Nanobody side chains against a Gluconacetobacter histidine kinase

The site on this Gluconacetobacter histidine kinase is a helical surface where aspartate, glutamate, arginine and lysine lie beside exposed valines and leucines. A binder has to cover the nonpolar groups without stranding the neighbouring charges away from water or a partner. All structures and outcomes here are computed predictions, and none comes from an assay.

Target sequence: MTDKTESNDAESSAGAHRTRRVLHDVRGLLSPAVLMADKLTTHPDPQVRDAAECILNAVEQAVGRLKDLVPQPEPG

Starting nanobody: DVQLVESGGGLVHPGGSLRLSCAASGRTSSIAGIGWFRQAPGKDREFVAAIRFSVELPYYADSVQGRFTISRDNDKNSVYLQMNSLKPEDTAVYYCAAVLNPARLLRGEKYDYWGRGTQVTVSS

Predicted starting complex, target first:
Amino acid sequence: MTDKTESNDAESSAGAHRTRRVLHDVRGLLSPAVLMADKLTTHPDPQVRDAAECILNAVEQAVGRLKDLVPQPEPG
Amino acid sequence: DVQLVESGGGLVHPGGSLRLSCAASGRTSSIAGIGWFRQAPGKDREFVAAIRFSVELPYYADSVQGRFTISRDNDKNSVYLQMNSLKPEDTAVYYCAAVLNPARLLRGEKYDYWGRGTQVTVSS
Repeated sequence: MTDKTESNDAESSAGAHRTRRVLHDVRGLLSPAVLMADKLTTHPDPQVRDAAECILNAVEQAVGRLKDLVPQPEPG
Repeated sequence: DVQLVESGGGLVHPGGSLRLSCAASGRTSSIAGIGWFRQAPGKDREFVAAIRFSVELPYYADSVQGRFTISRDNDKNSVYLQMNSLKPEDTAVYYCAAVLNPARLLRGEKYDYWGRGTQVTVSS
């Protein structure tokens, strides 16, 4: 367990880097869907606007939860 | 609960560049995005650019596409508008604004908090 702790610190740094990369990739995969949903927020049909709002809120919450996995903000 | 302060405006010759800053303070964790808007004398306020914080997705008005770039500081308290290839028609007071509802990023009338504005003048 103690040896694993030191290995986990190095792996945690590598794991944080991988997690940040996965977050970047997921945000890139979501971007076209967010773009489409954003356009629909001005649709004349209120049922379409409501659906777009639901999608955007869900994506915001999901990304927020993914960001919670990263130990610190991405370095600039 | 959110305060926004614009800076970086000024006088520049046509073809020049300016970088506007929007510094946010207060309850900034509730912000879903920041947009830039501008108002020239005698005209309606118009959308310039916005950035969604969650996926850092930028949006631009057609009139500025390819010339302006919106970006966000890693500390997440500042948003920038890099304005290149400036034209006299870009002359306006520029406002930054924050939207709390993520579904309202492209609804300029639905932005919740507004800065006081910074003047940009493009003139010989």

Numbering runs sequentially along each chain and follows no antibody scheme. At the start, the nanobody's CDR2 loop meets target Arg27, Val34, Leu35, Asp38 and Glu60, while CDR3 meets Asp38, Glu53, Asn57 and Glu60. Every swap is in the nanobody, and each trial is made on, and compared with, the best design so far.

Trial 1. Ala103→Thr changes a CDR3 residue that rests against target Glu53. The predicted effect is positive. Threonine keeps that contact and also reaches target Leu56, probably because its short branch offers a methyl group to the leucine while its hydroxyl suits the polar surroundings. Thr103 is carried forward.

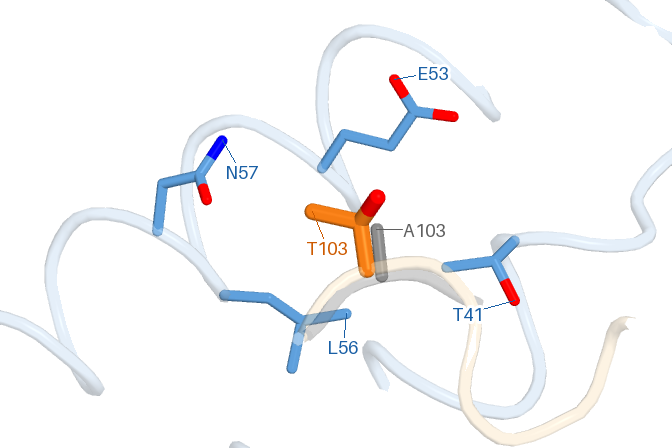
Ala103→Thr near target Thr41, Glu53, Leu56 and Asn57, with the old side chain gray, the new one orange and target residues blue. The close-ups each come from a single predicted structure, whose polar contacts are dashed; the description keeps to bonds found in a majority of the models.

Trial 2. Phe53→Leu + Thr103→Ser alters a CDR2 residue that grazes target Arg27 and the threonine lying against target Glu53 and Leu56. Together they are predicted to diminish binding. Leu53 makes no lasting contact, and Ser103 retains only Glu53. Losing the threonine methyl may matter, but neither swap is tested alone.

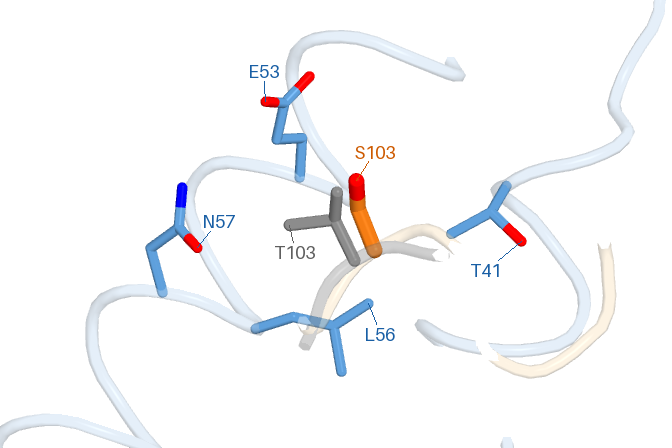
Thr103→Ser with target Thr41, Glu53, Leu56 and Asn57.

Trial 3. Thr103→Asn replaces the same threonine, against target Glu53 and Leu56, with an amide. The predicted effect is negative. Asparagine touches only Glu53, which suggests that this position benefits from a compact nonpolar group facing Leu56.

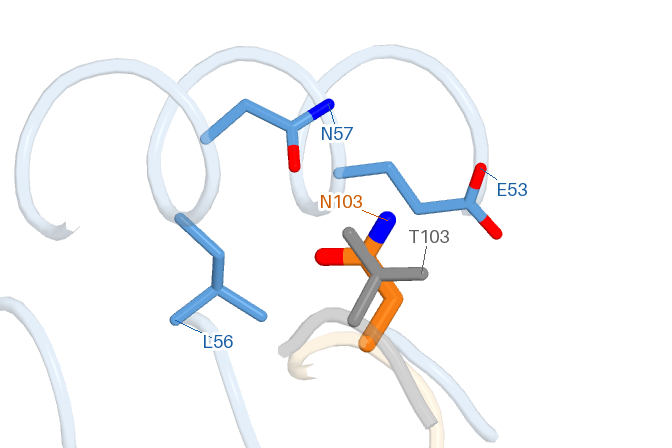
Thr103→Asn with target Glu53, Leu56 and Asn57.

Trial 4. Arg52→Asn changes the CDR2 residue that lies across target Val34 and forms salt bridges with Asp38 and Glu60. This is predicted to diminish binding sharply. The variant has no reliably modelled position on the target. A short, neutral side chain presumably cannot span the acids or offset their charge.

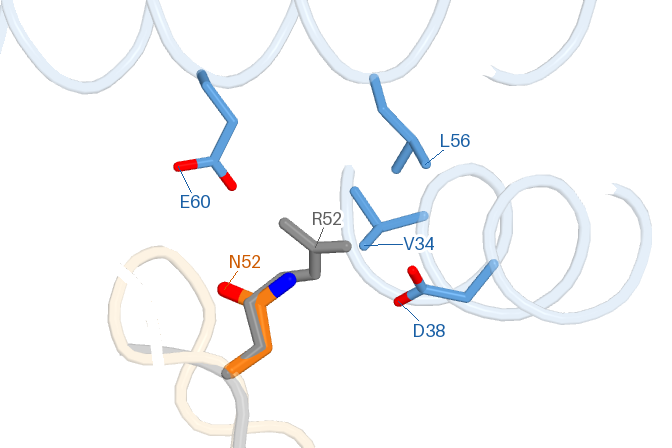
Arg52→Asn laid onto the earlier design's pose, with target Val34, Asp38, Leu56 and Glu60.

Trial 5. Arg52→Lys keeps a positive charge at the position linking target Asp38 and Glu60. The predicted effect is strongly negative, and the arrangement of the complex is again uncertain. Charge alone seems insufficient: arginine's broad, flat guanidinium can donate hydrogen bonds to separate acids more readily than lysine's compact amino tip.

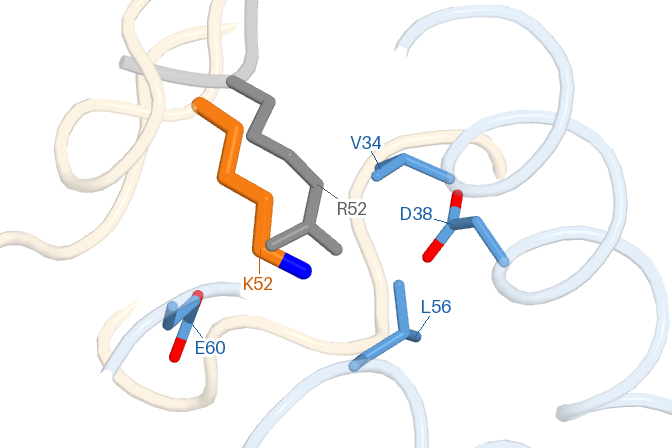
Arg52→Lys with target Val34, Asp38, Leu56 and Glu60.

Trial 6. Val55→Leu + Arg104→Gln changes a CDR2 residue touching target Arg27 and Val34, and a CDR3 residue with no consistent partner. The pair is predicted to boost binding. Leu55 keeps the valine's contacts and extends to target Val63, while Gln104 hydrogen-bonds to target Glu53. Fuller nonpolar coverage and the new bond are both plausible causes, and their shares cannot be separated. Both swaps are kept.

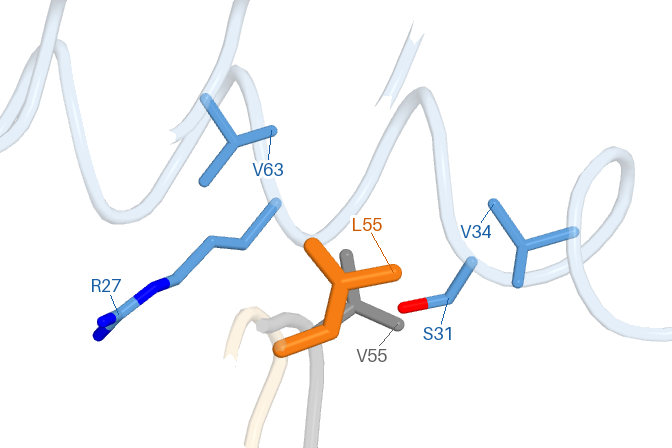
Val55→Leu with target Arg27, Ser31, Val34 and Val63.

Trial 7. Ser54→Gly + Pro102→Val involves both loops. Ser54 hydrogen-bonds to target Glu60 and, through a backbone bond, to Arg27, while Pro102 sits against Glu60. Here the predicted effect is negative. Val102 still touches Glu60, but Gly54 keeps only the Arg27 bond. Nanobody Arg52 also loses Val34 and Glu60, and Tyr59 loses its hydrogen bond to target Asp38. Both swaps allow more backbone freedom, so either could be unsettling the loops.

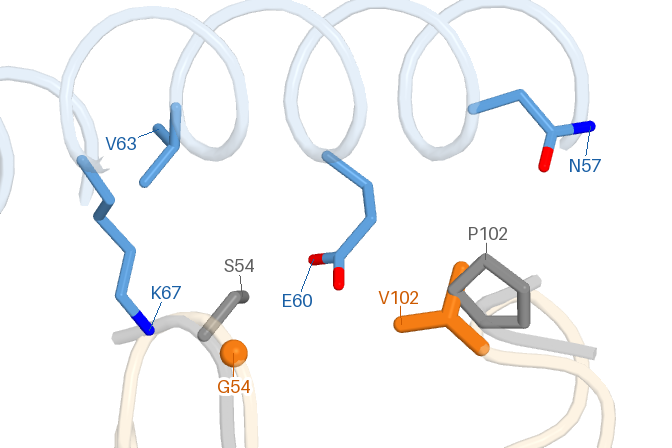
Ser54→Gly + Pro102→Val with target Asn57, Glu60, Val63 and Lys67.

Trial 8. Pro58→Gly + Thr103→Leu changes a CDR2 proline at the edge of target Leu35 and the threonine against target Glu53 and Leu56. The combination is predicted to diminish binding greatly. Gly58 still skims Leu35. Leu103 meets Leu56 and Asn57 but leaves Glu53, and nanobody Gln104 loses its bond to that acid. The bulkier leucine may displace CDR3, though a looser CDR2 could also contribute.

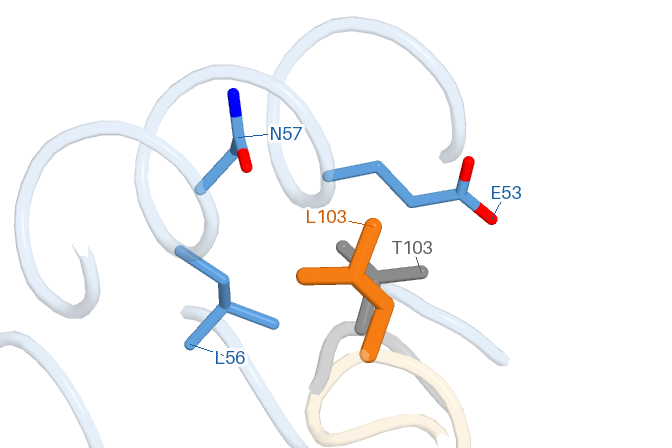
Thr103→Leu with target Glu53, Leu56 and Asn57.

Trial 9. Tyr59→Asn replaces a CDR2 ring that lies against target Leu35 and Asp38 and hydrogen-bonds to the latter. The predicted effect is positive. Asparagine preserves the Leu35 contact and the hydrogen bond, without otherwise pressing on Asp38. A small neutral donor may fit beside the acid more easily, although the contacts alone do not explain the gain. Asn59 joins the best design so far.

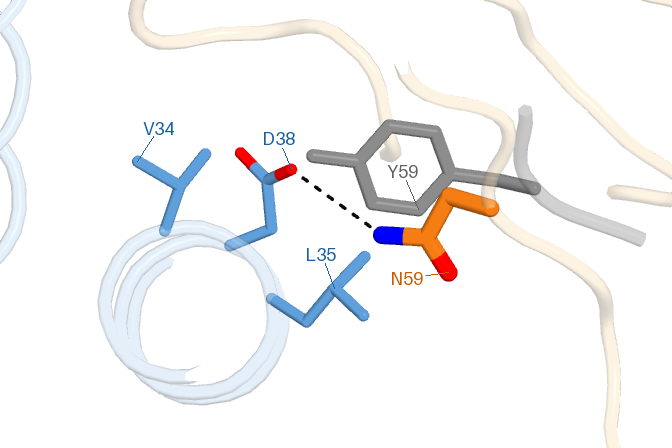
Tyr59→Asn with target Val34, Leu35 and Asp38.

Trial 10. Arg107→Asn removes a CDR3 positive charge that sits near the like charge of target Arg49. Predicted binding is essentially unchanged. Asn107 has no stable partner, and nanobody Leu106 gains contact with target Thr42. Any repulsion is probably weak, perhaps screened by water. Arg107 stays.

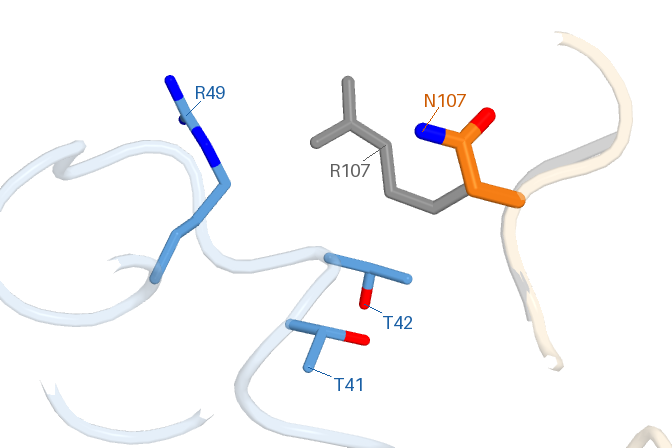
Arg107→Asn with target Thr41, Thr42 and Arg49.

Trial 11. Leu105→Lys puts a charge on a CDR3 residue that only brushes target Asp38. The swap is predicted to diminish binding severely, and no dependable model of the complex emerges. So light a contact does not account for the loss. Leucine may support the loop's shape, or lysine may be poorly accommodated despite the nearby acid.

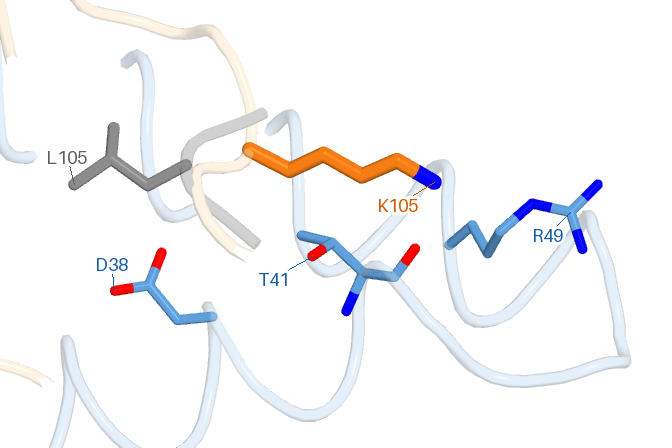
Leu105→Lys laid onto the earlier design's pose, with target Asp38, Thr41 and Arg49.

Trial 12. Leu55→Met changes the residue covering target Arg27, Val34 and Val63. The predicted effect is neutral. Methionine keeps Arg27 and Val34 and trades Val63 for Leu30, so this patch seems to accept either of these longer nonpolar side chains. Leu55 is retained.

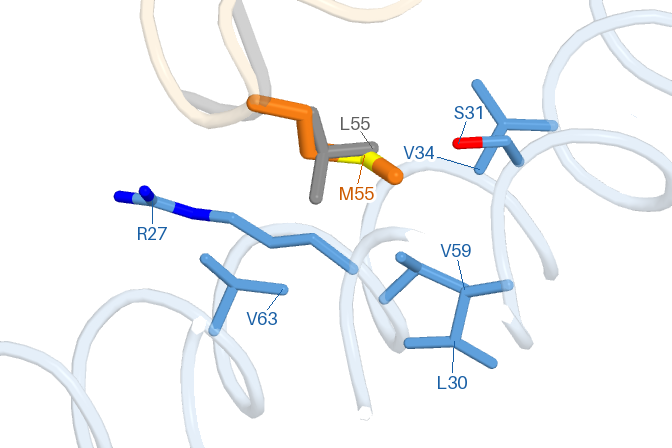
Leu55→Met with target Arg27, Leu30, Ser31, Val34, Val59 and Val63.

Trial 13. Arg52→Lys returns, now alongside Leu55, Asn59 and Gln104, with the arginine still touching target Val34 and bridging Asp38 and Glu60. Once more the predicted effect is strongly negative, with no trustworthy placement on the target. The gains elsewhere apparently cannot make up for the guanidinium.

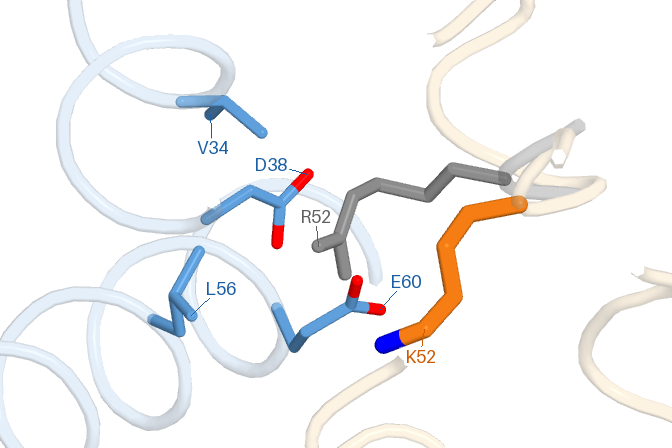
Arg52→Lys laid onto the earlier design's pose, with target Val34, Asp38, Leu56 and Glu60.

Trial 14. Arg52→Glu reverses the charge between target Asp38 and Glu60. It is predicted to diminish binding by a wide margin, and the binding geometry is unresolved. Glutamate cannot supply the salt bridges and would probably repel both acids.

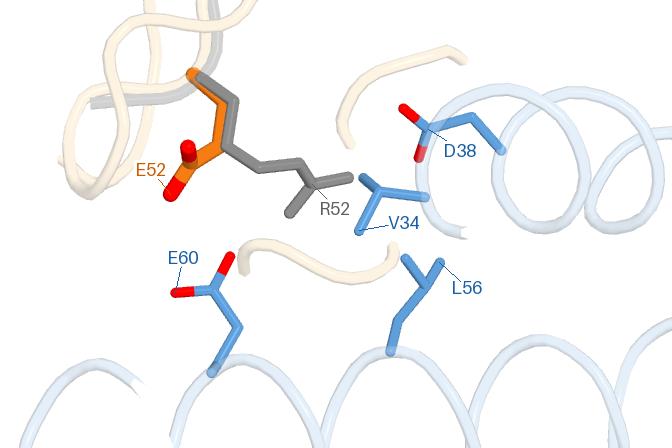
Arg52→Glu laid onto the earlier design's pose, with target Val34, Asp38, Leu56 and Glu60.

Trial 15. Ser54→Thr + Leu106→Met makes conservative changes in both loops. In the best design so far, Ser54 hydrogen-bonds to target Glu60 and has a backbone bond with Lys67, while Leu106 rests on target Asp38. The predicted effect is negligible. Thr54 keeps the Glu60 bond and leans against that residue, but its backbone bond goes to Arg27. Met106 still meets Asp38, and nanobody Leu55 loses Val63. The preserved hydroxyl and nonpolar bulk may explain the tolerance. Neither swap is adopted.

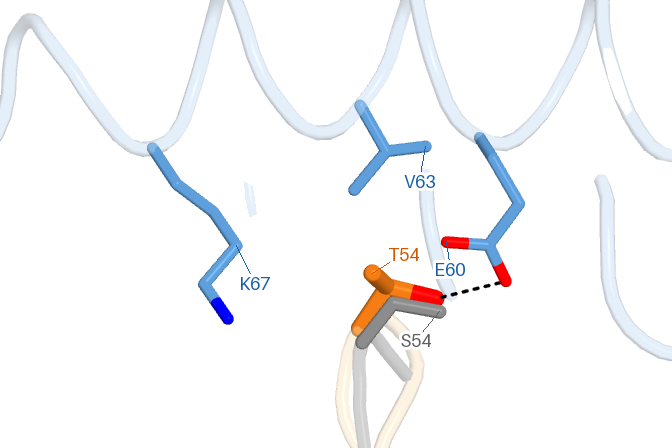
Ser54→Thr with target Glu60, Val63 and Lys67.

Trial 16. Asn59→Asp turns the amide that touches target Leu35 and hydrogen-bonds to Asp38 into an acid of similar shape. The predicted effect is negative and large. Asp59 keeps Leu35, but the hydrogen bond gives way to a like charge beside Asp38. The interface shifts: nanobody Ser54 loses Lys67, and Thr103 and Gln104 both lose Glu53. New contacts of Arg52 with Leu56, Thr103 with Asn57 and Leu105 with Thr41 do not compensate. Repulsion between the aspartates is the likely cause.

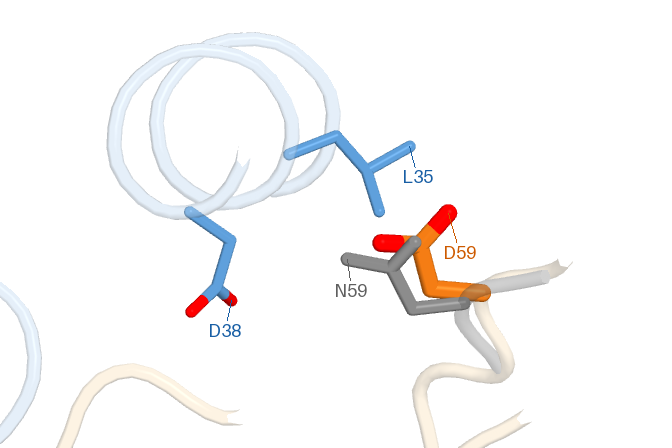
Asn59→Asp with target Leu35 and Asp38.

The best design overall comes from trial 9 and carries Val55→Leu + Tyr59→Asn + Ala103→Thr + Arg104→Gln. It is predicted to bind far better than the starting nanobody, and its interface is modelled with confidence.

Final nanobody: DVQLVESGGGLVHPGGSLRLSCAASGRTSSIAGIGWFRQAPGKDREFVAAIRFSLELPNYADSVQGRFTISRDNDKNSVYLQMNSLKPEDTAVYYCAAVLNPTQLLRGEKYDYWGRGTQVTVSS

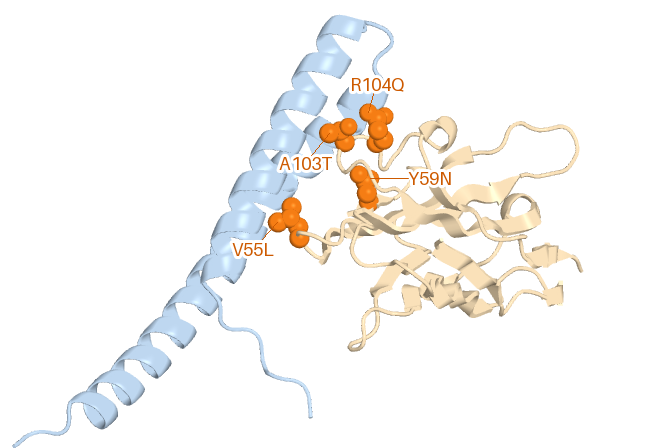
The final complex, with the target pale blue, the nanobody pale orange and side chains that differ from the start as orange spheres.

For this target, the predictions favor arginine at nanobody position 52, bridging target Asp38 and Glu60. Around it they favor a small hydroxyl side chain at 54 for Glu60, leucine or methionine at 55 over the Val34 patch, and a small neutral donor at 59 for Asp38. Nanobody Leu57, never varied, covers target Ser31, Val34 and Leu35. In CDR3 they favor compact threonine at 103, reaching both Glu53 and Leu56. Glutamine at 104 bonds to Glu53, though it is tested only together with Leu55. Pro102 and Leu106 rest on Glu60 and Asp38, and position 107 accepts arginine or asparagine.

The predictions argue against replacing Arg52, even with lysine, and against an acid at 59, lysine at 105 or asparagine at 103. With less certainty, since the swaps come in pairs, they also disfavor glycine at 54 or 58, leucine at 53, valine at 102, and serine or leucine at 103.